Student: The target is bacterial sigma-70 region 2.

Target sequence: MREEILIKNLQNGDASALDELISMYYQEILRYCIWHAPDRTQAEDAAQETFLKAVKYLGNFGFSGKFRAFLYKIAANTCIDMQKNKWNQHTALEDLQEEPSYVEKDFKNVEEELVICSLVKNLELKDQEIVLLRFGQNLKLREIAEIVGLPMRTVQSRLKVSLKVIEKEMKGGNLR

Starting minibinder sequence: MRNTKKLLAALYKAIYTYMYDKYMYWLEKSKKNNTKRTIFLTKHYKRKYDEYKKEHDELMEELK

Here is the predicted structure of the unmutated complex.
Amino acid sequence: MREEILIKNLQNGDASALDELISMYYQEILRYCIWHAPDRTQAEDAAQETFLKAVKYLGNFGFSGKFRAFLYKIAANTCIDMQKNKWNQHTALEDLQEEPSYVEKDFKNVEEELVICSLVKNLELKDQEIVLLRFGQNLKLREIAEIVGLPMRTVQSRLKVSLKVIEKEMKGGNLR
Amino acid sequence: MRNTKKLLAALYKAIYTYMYDKYMYWLEKSKKNNTKRTIFLTKHYKRKYDEYKKEHDELMEELK
């Protein structure tokens, strides 16, 4: 309900509503973009572009549904578009591969994301996304369905199968 | 729409302000420690600043 009021105020040009929505969602959108981008600077670009696109879309088309899922859908598409057009040109930082002397100080979140990525590495890419959204970003099944473009029952089924695959790998000693 | 343009201008300004602060930070670092990484980051943030500043200025002109 409060979010619906913020969205309405945003559509009326209320900059305080914009600031509030960025405050609510920017960090989780940035974390999502970090998973998909080759480095931090490109993740920042993707997160910022996500909010720019969200403002443009709301101004042109109106909005119904869950704003959080809407943001993740834009973020996912933004990362895909950047991968097609610009990631290769911005991967010069990967070639530099200096030990980052100032690694992100939220090490616990980074370690949790690395564990999830390792556990899902053998899944199809769509299933990796579903698992990461559910357990890495704590999205609900209906939000994930909207983001990945699948029916909610399909997301539920693919998630269940994916968890069984992960469980089998953990019990089989394939955690290497 | 005018409301959307005002919001985008404010957002572009927040972004280019961040990019300028990062550019100045890495510029100073590159003077002390001139590596491929510090040079790349300095150029990256300067380019992003210029891009978002241009978008902001174009929107401000349209809002006049």

Every structure and effect here comes from computational prediction, not measurement.

What does the binder substitution Y12Q do?

Tutor: It underperforms the starting design in silico. Y12, on the binder's first helix, rests against target L52, and with glutamine there the binder has no reliable predicted placement. A smaller, polar side chain probably covers that leucine poorly.

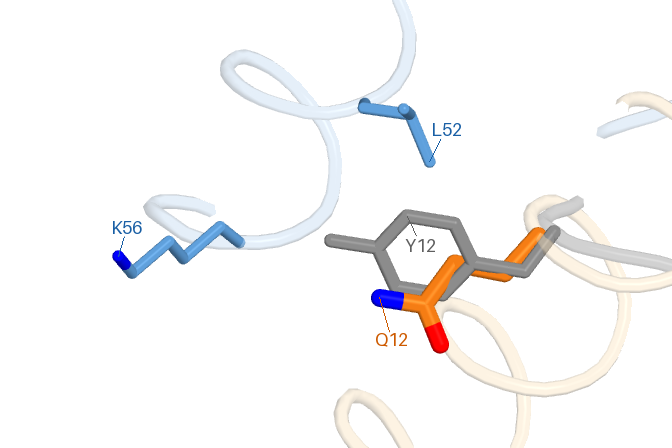
Y12Q beside target L52 and K56, with the old side chain gray, the new one orange and target residues blue. In every panel, a dashed line is a polar contact in that particular model; a bond that most other predictions lack is treated as absent in the text.

Student: What about I15Y?

Tutor: This candidate outperforms the start by a wide margin in silico and becomes the baseline. Both side chains reach from the first helix to target Q48 and L52, so the partners alone don't explain the gain. Tyrosine may fit better than isoleucine, which branches close to the backbone. Elsewhere, binder L8 picks up target L52, while binder K48 loses its salt bridge to target D45.

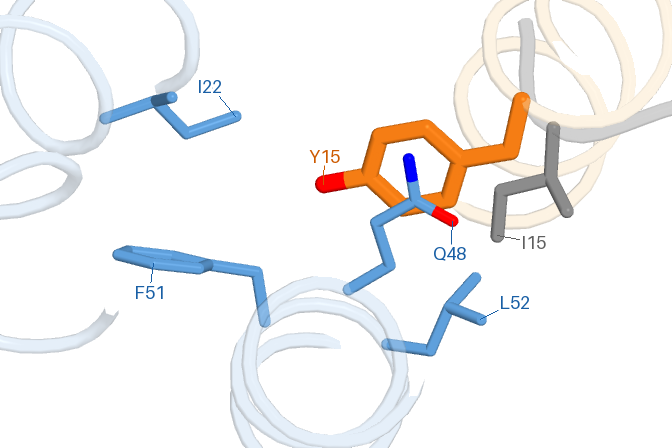
I15Y with target I22, Q48, F51 and L52.

Student: How does L8Y+L11H fare?

Tutor: It underperforms badly in silico, with no dependable placement. In the baseline, binder L8 lies against target L52, V55 and K56, and binder L11 against F51 and L52. Leucines suit this largely hydrophobic patch. Tyrosine may crowd it and histidine may be too polar, but their effects can't be separated.

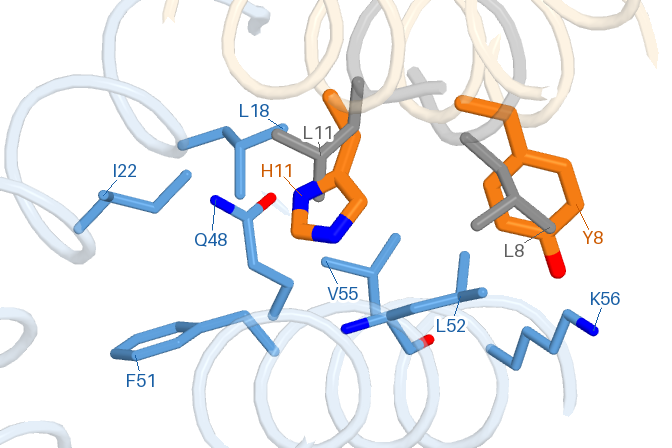
L8Y+L11H among target L18, I22, F51, L52, V55 and K56.

Student: And K36I+E51N, on the second helix?

Tutor: The pair underperforms in silico. Binder K36 has no stable partner, and isoleucine only grazes target A92. Asparagine at binder position 51 removes a negative charge near target E49 but makes no lasting contact. That ought to ease repulsion, so the cost may lie elsewhere: amid other shifts, binder T4 loses target Q11 and G59.

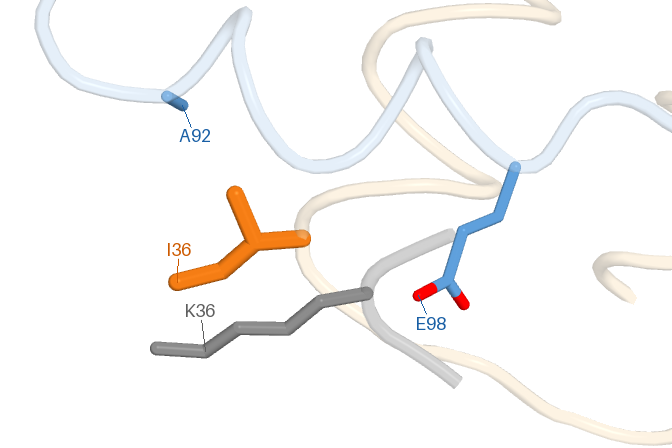
K36I near target A92 and E98.

Student: What happens with L8A+E51Y?

Tutor: In silico, it heavily underperforms the baseline. Alanine at binder position 8 keeps target V55 and K56 but no longer reaches L52, and the new tyrosine finds no regular partner. The binder shifts, and its L11 loses target F51. Shortening L8 plausibly loosens the hydrophobic packing, though E51Y may contribute.

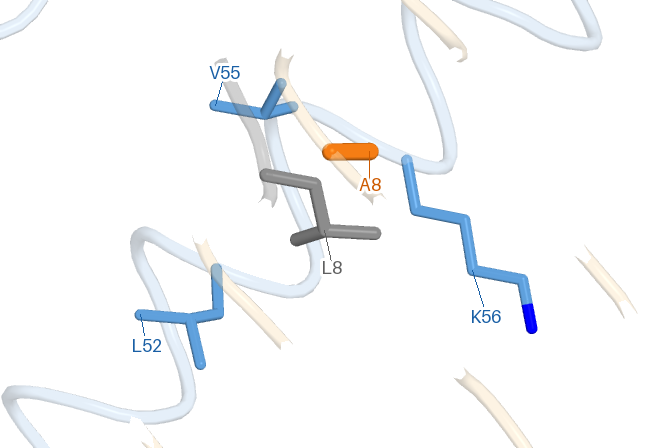
L8A facing target L52, V55 and K56.

Student: What does K22S+R37N give?

Tutor: It outperforms in silico, and both substitutions join the baseline. On the first helix, serine hydrogen-bonds to target K105, where binder K22 had no settled contact and may have met a like charge. On the second, asparagine gives up arginine's salt bridge to target E99 and only brushes the loop at D95, E98 and P100. Binder L11 also gains target L18 and I22. Neither substitution can take the credit alone.

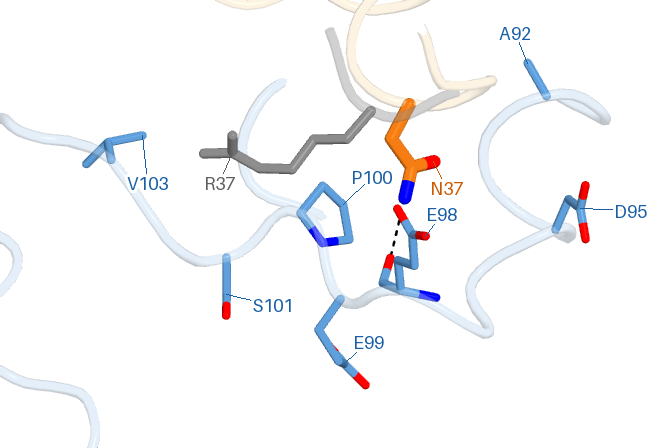
R37N beside target D95, E98, E99 and P100.

Student: How about L11I+W26Y?

Tutor: This candidate underperforms sharply in silico. Isoleucine at binder position 11 retains target L18, I22 and L52 but loses F51 and V55. At binder position 26, tyrosine drops tryptophan's faint contact with target Y102. Binder Y18 and Y45 also stop packing against target E44. Leucine's shape may matter as much as its hydrophobicity, although the pair doesn't isolate that.

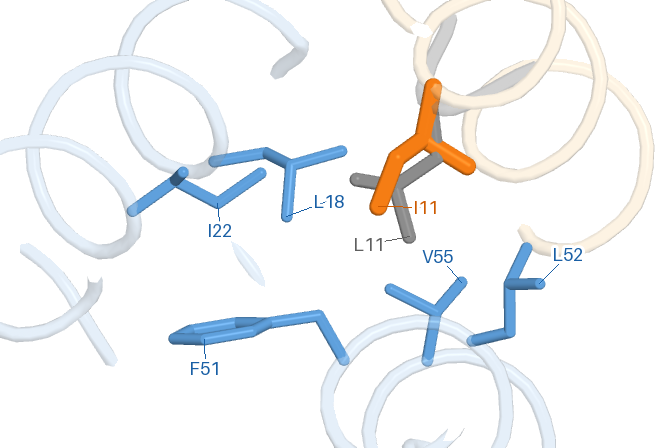
L11I among target L18, I22, F51, L52 and V55.

Student: And N37R+F40R?

Tutor: The baseline outperforms it in silico. Binder N37 and F40 touch the target only lightly, whereas R37 forms a salt bridge with target E104, and R40 with D95 and E98. Exposed charge pairs may not repay the cost of shedding water and immobilizing long side chains, but the contacts don't establish why it falls behind.

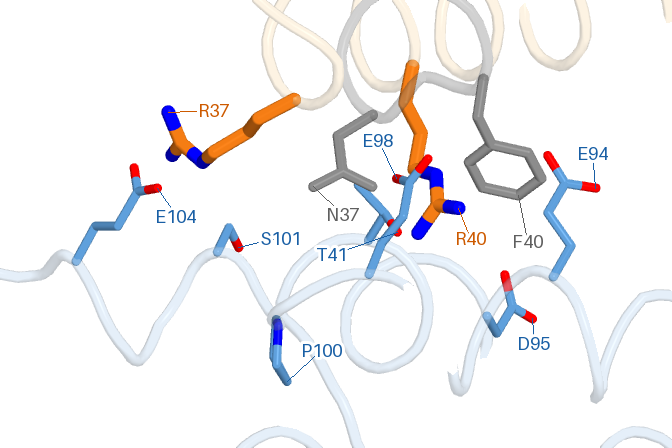
N37R+F40R with target T41, D95, E98 and E104.

Student: What comes of L11Y+Y18T?

Tutor: It underperforms severely in silico, and no trustworthy arrangement of the complex emerges. Binder L11 nestles among target L18, I22, F51, L52 and V55, where a bulky ring with a hydroxyl may not fit. Threonine is also probably too short to keep binder Y18's hydrogen bonds to target E44 and K105. Either change could be responsible.

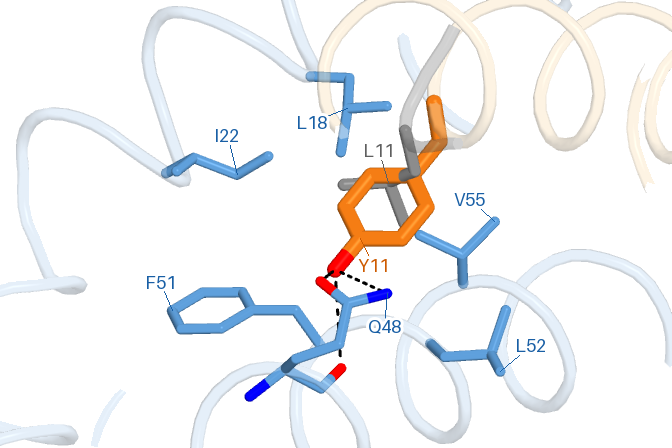
L11Y surrounded by target L18, I22, F51, L52 and V55.

Student: How does K5I+Y18W compare?

Tutor: It roughly matches the baseline in silico and isn't kept. Binder position 5 has no consistent target contact with either residue. At position 18, tryptophan trades tyrosine's hydrogen bonds to target E44 and K105 for packing against I22 and Y26, apparently an even exchange.

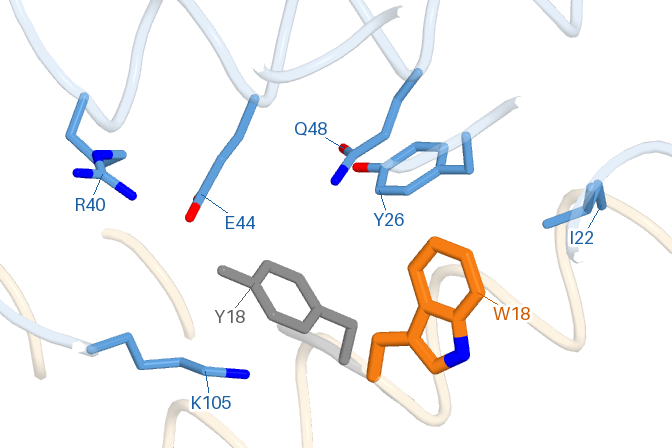
Y18W with target I22, Y26, E44 and K105.

Student: And Y18F+F40Y?

Tutor: The result is about level in silico, so the baseline stays. Without the hydroxyl, binder position 18 loses its hold on target E44 and K105. Adding one at position 40 turns a glancing contact with target T41 into a hydrogen bond. These changes may cancel, or neither may matter much.

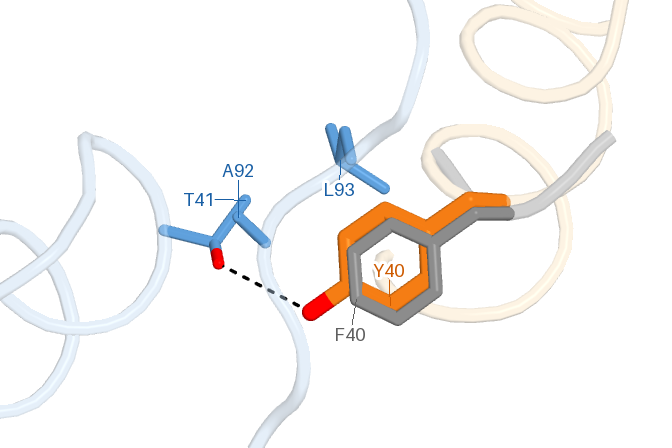
F40Y near target T41, A92 and L93.

Student: What does A14K do?

Tutor: It makes little difference in silico and isn't adopted. Alanine at this first-helix position has no firm contact, while lysine forms a salt bridge with target D19 and leans on I22. A charged tip on a hydrocarbon stem suits those neighbors, yet brings no clear benefit here.

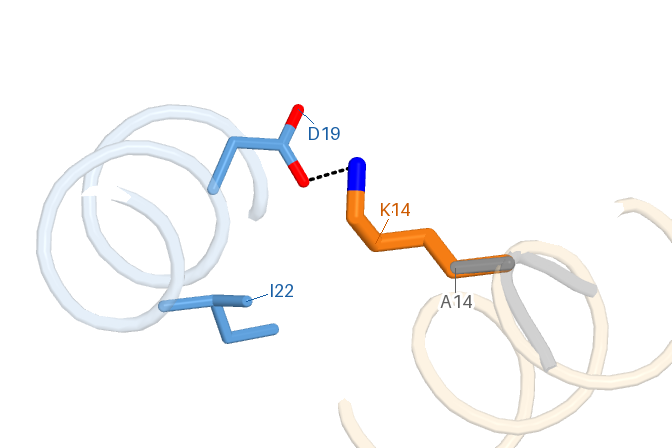
A14K beside target D19 and I22.

Student: What about Y15E+Y25F?

Tutor: That candidate underperforms greatly in silico and can't be placed with confidence. Binder Y15 lies against target Q48 and L52 and hydrogen-bonds to the Q48 backbone, while binder Y25 touches target E104. Putting glutamate's charge against a hydrophobic surface seems the likelier problem, since phenylalanine preserves the ring at position 25, but that is an inference.

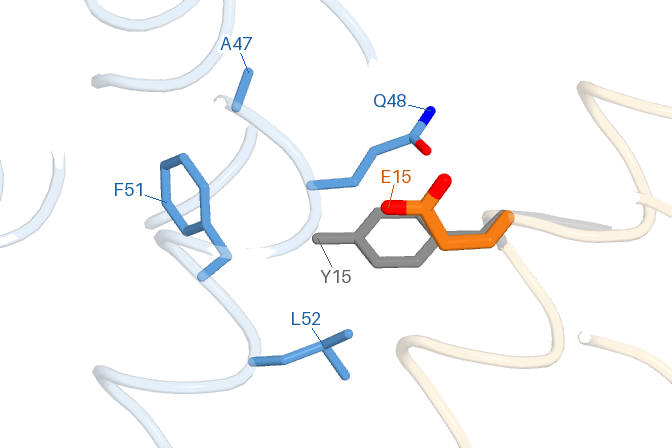
Y15E laid onto the earlier design's pose, with target A47, Q48, F51 and L52.

Student: How does A14K+Y18W do?

Tutor: It outperforms in silico and becomes the baseline. Unlike alanine, binder K14 pairs with target D19 and packs against D19 and I22. Binder W18 exchanges the hydrogen bonds to target E44 and K105 for contact with I22 and Y26. A14K alone is neutral, as is Y18W alongside K5I, so the gain appears to need both. Sitting a helical turn apart, they may jointly cover target I22.

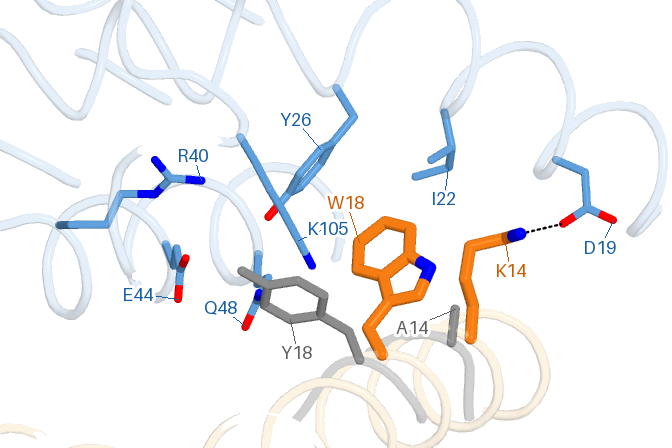
A14K+Y18W with target D19, I22, Y26, E44 and K105.

Student: And Y15F+F40R?

Tutor: It performs on a par with the baseline in silico and isn't retained. Phenylalanine keeps the packing against target Q48 and L52 without the backbone hydrogen bond, suggesting that bond is dispensable. Binder position 40 moves from resting on target L96 to skimming T41, with no evident net cost.

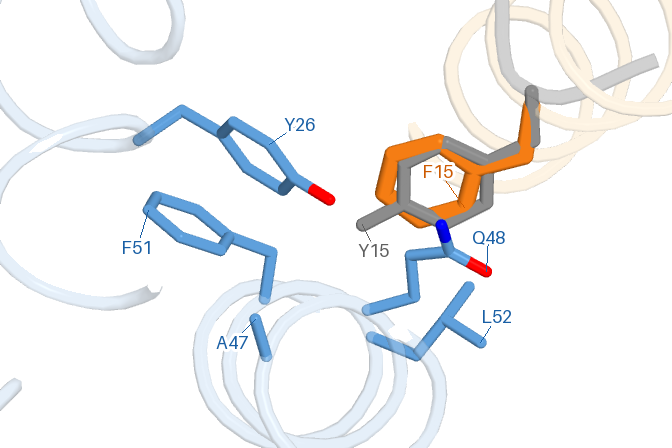
Y15F beside target Y26, A47, Q48, F51 and L52.

Student: What is the effect of Y15L+N37K?

Tutor: It is close to a tie in silico, leaving the baseline unchanged. Leucine still meets target Q48 and L52, so binder position 15 may not need a ring. However, position 37 swaps asparagine's contact with target E98 for lysine's contact with L96 and salt bridge to E99, which could mask a loss.

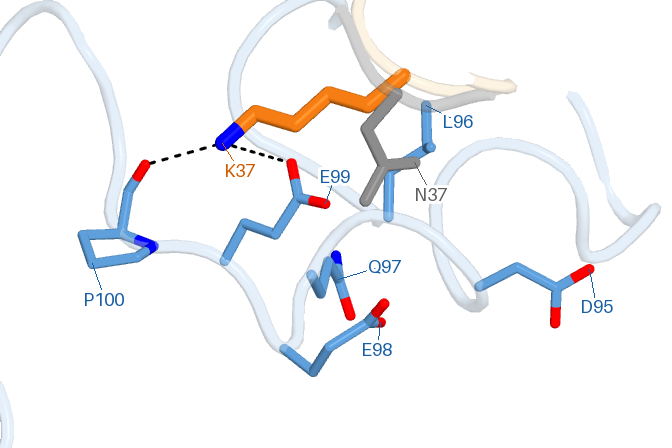
N37K beside target L96, E98 and E99.

Student: How about K14M+Y15A?

Tutor: It underperforms by a large margin in silico, with no convincing placement. Methionine cannot reproduce binder K14's salt bridge to target D19, and alanine removes most of the side chain covering target Q48 and L52. Since earlier baselines manage without K14, lost bulk at position 15 is the stronger suspect.

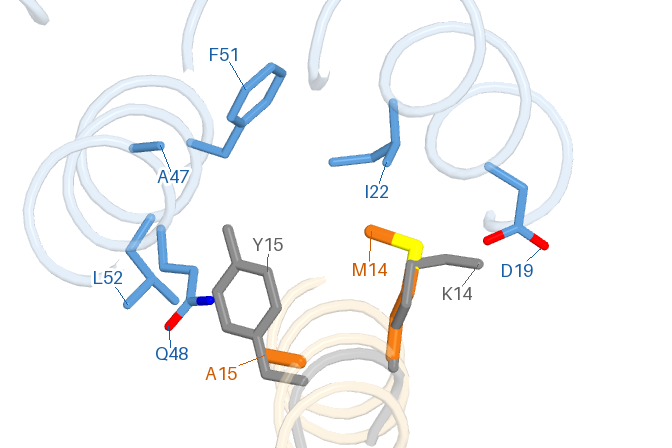
K14M+Y15A laid onto the earlier design's pose, with target D19, I22, Q48 and L52.

Student: And L41K?

Tutor: It neither outperforms nor underperforms appreciably in silico, and isn't kept. On the second helix, lysine makes fuller contact with target T41 than leucine does, while binder K14 loses target I22. This peripheral position seems to tolerate either side chain.

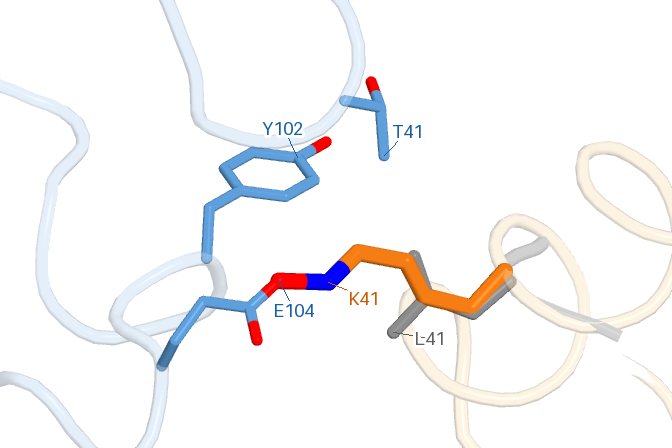
L41K near target T41, Y102 and E104.

Student: Which design is best overall?

Tutor: The one carrying A14K+I15Y+Y18W+K22S+R37N. It far outperforms the start in silico, and its interface is confidently predicted.

Its sequence: MRNTKKLLAALYKKYYTWMYDSYMYWLEKSKKNNTKNTIFLTKHYKRKYDEYKKEHDELMEELK

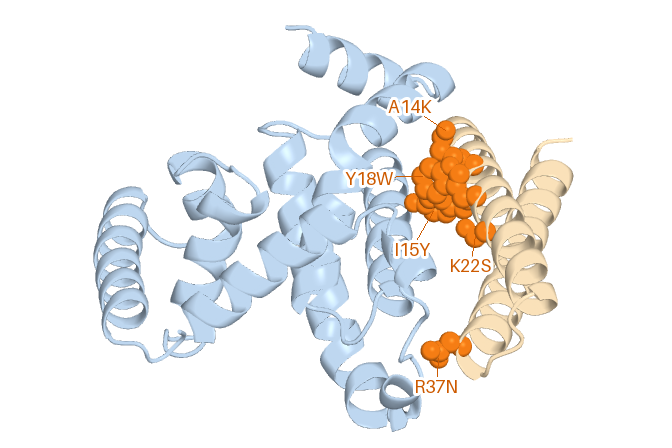
The whole final complex, with the target pale blue, the binder pale orange and side chains that differ from the start as orange spheres.

Student: So what does this target want from a binder?

Tutor: The predictions favor a first helix that closely covers the target's hydrophobic surface around L18, I22, F51, L52 and V55. That means leucines at binder positions 8 and 11, tyrosine at 12, and a substantial, largely nonpolar side chain at 15. Tyrosine beats isoleucine there, and phenylalanine and leucine hold level in paired substitutions.

They also favor binder K14 and W18 together, against target D19, I22 and Y26, and the small polar pair S22 and N37. On the second helix, binder Y45, K48 and Y52 make polar contacts with target E44, D45 and Q48, though no candidate tests their importance.

The predictions disfavor candidates that shrink or enlarge binder L8, reshape L11, replace Y12 with glutamine, or put alanine or a negative charge at 15, though most of that evidence comes from pairs. Extra salt bridges alone are no reliable route to stronger predicted binding, so preserving the hydrophobic fit comes first.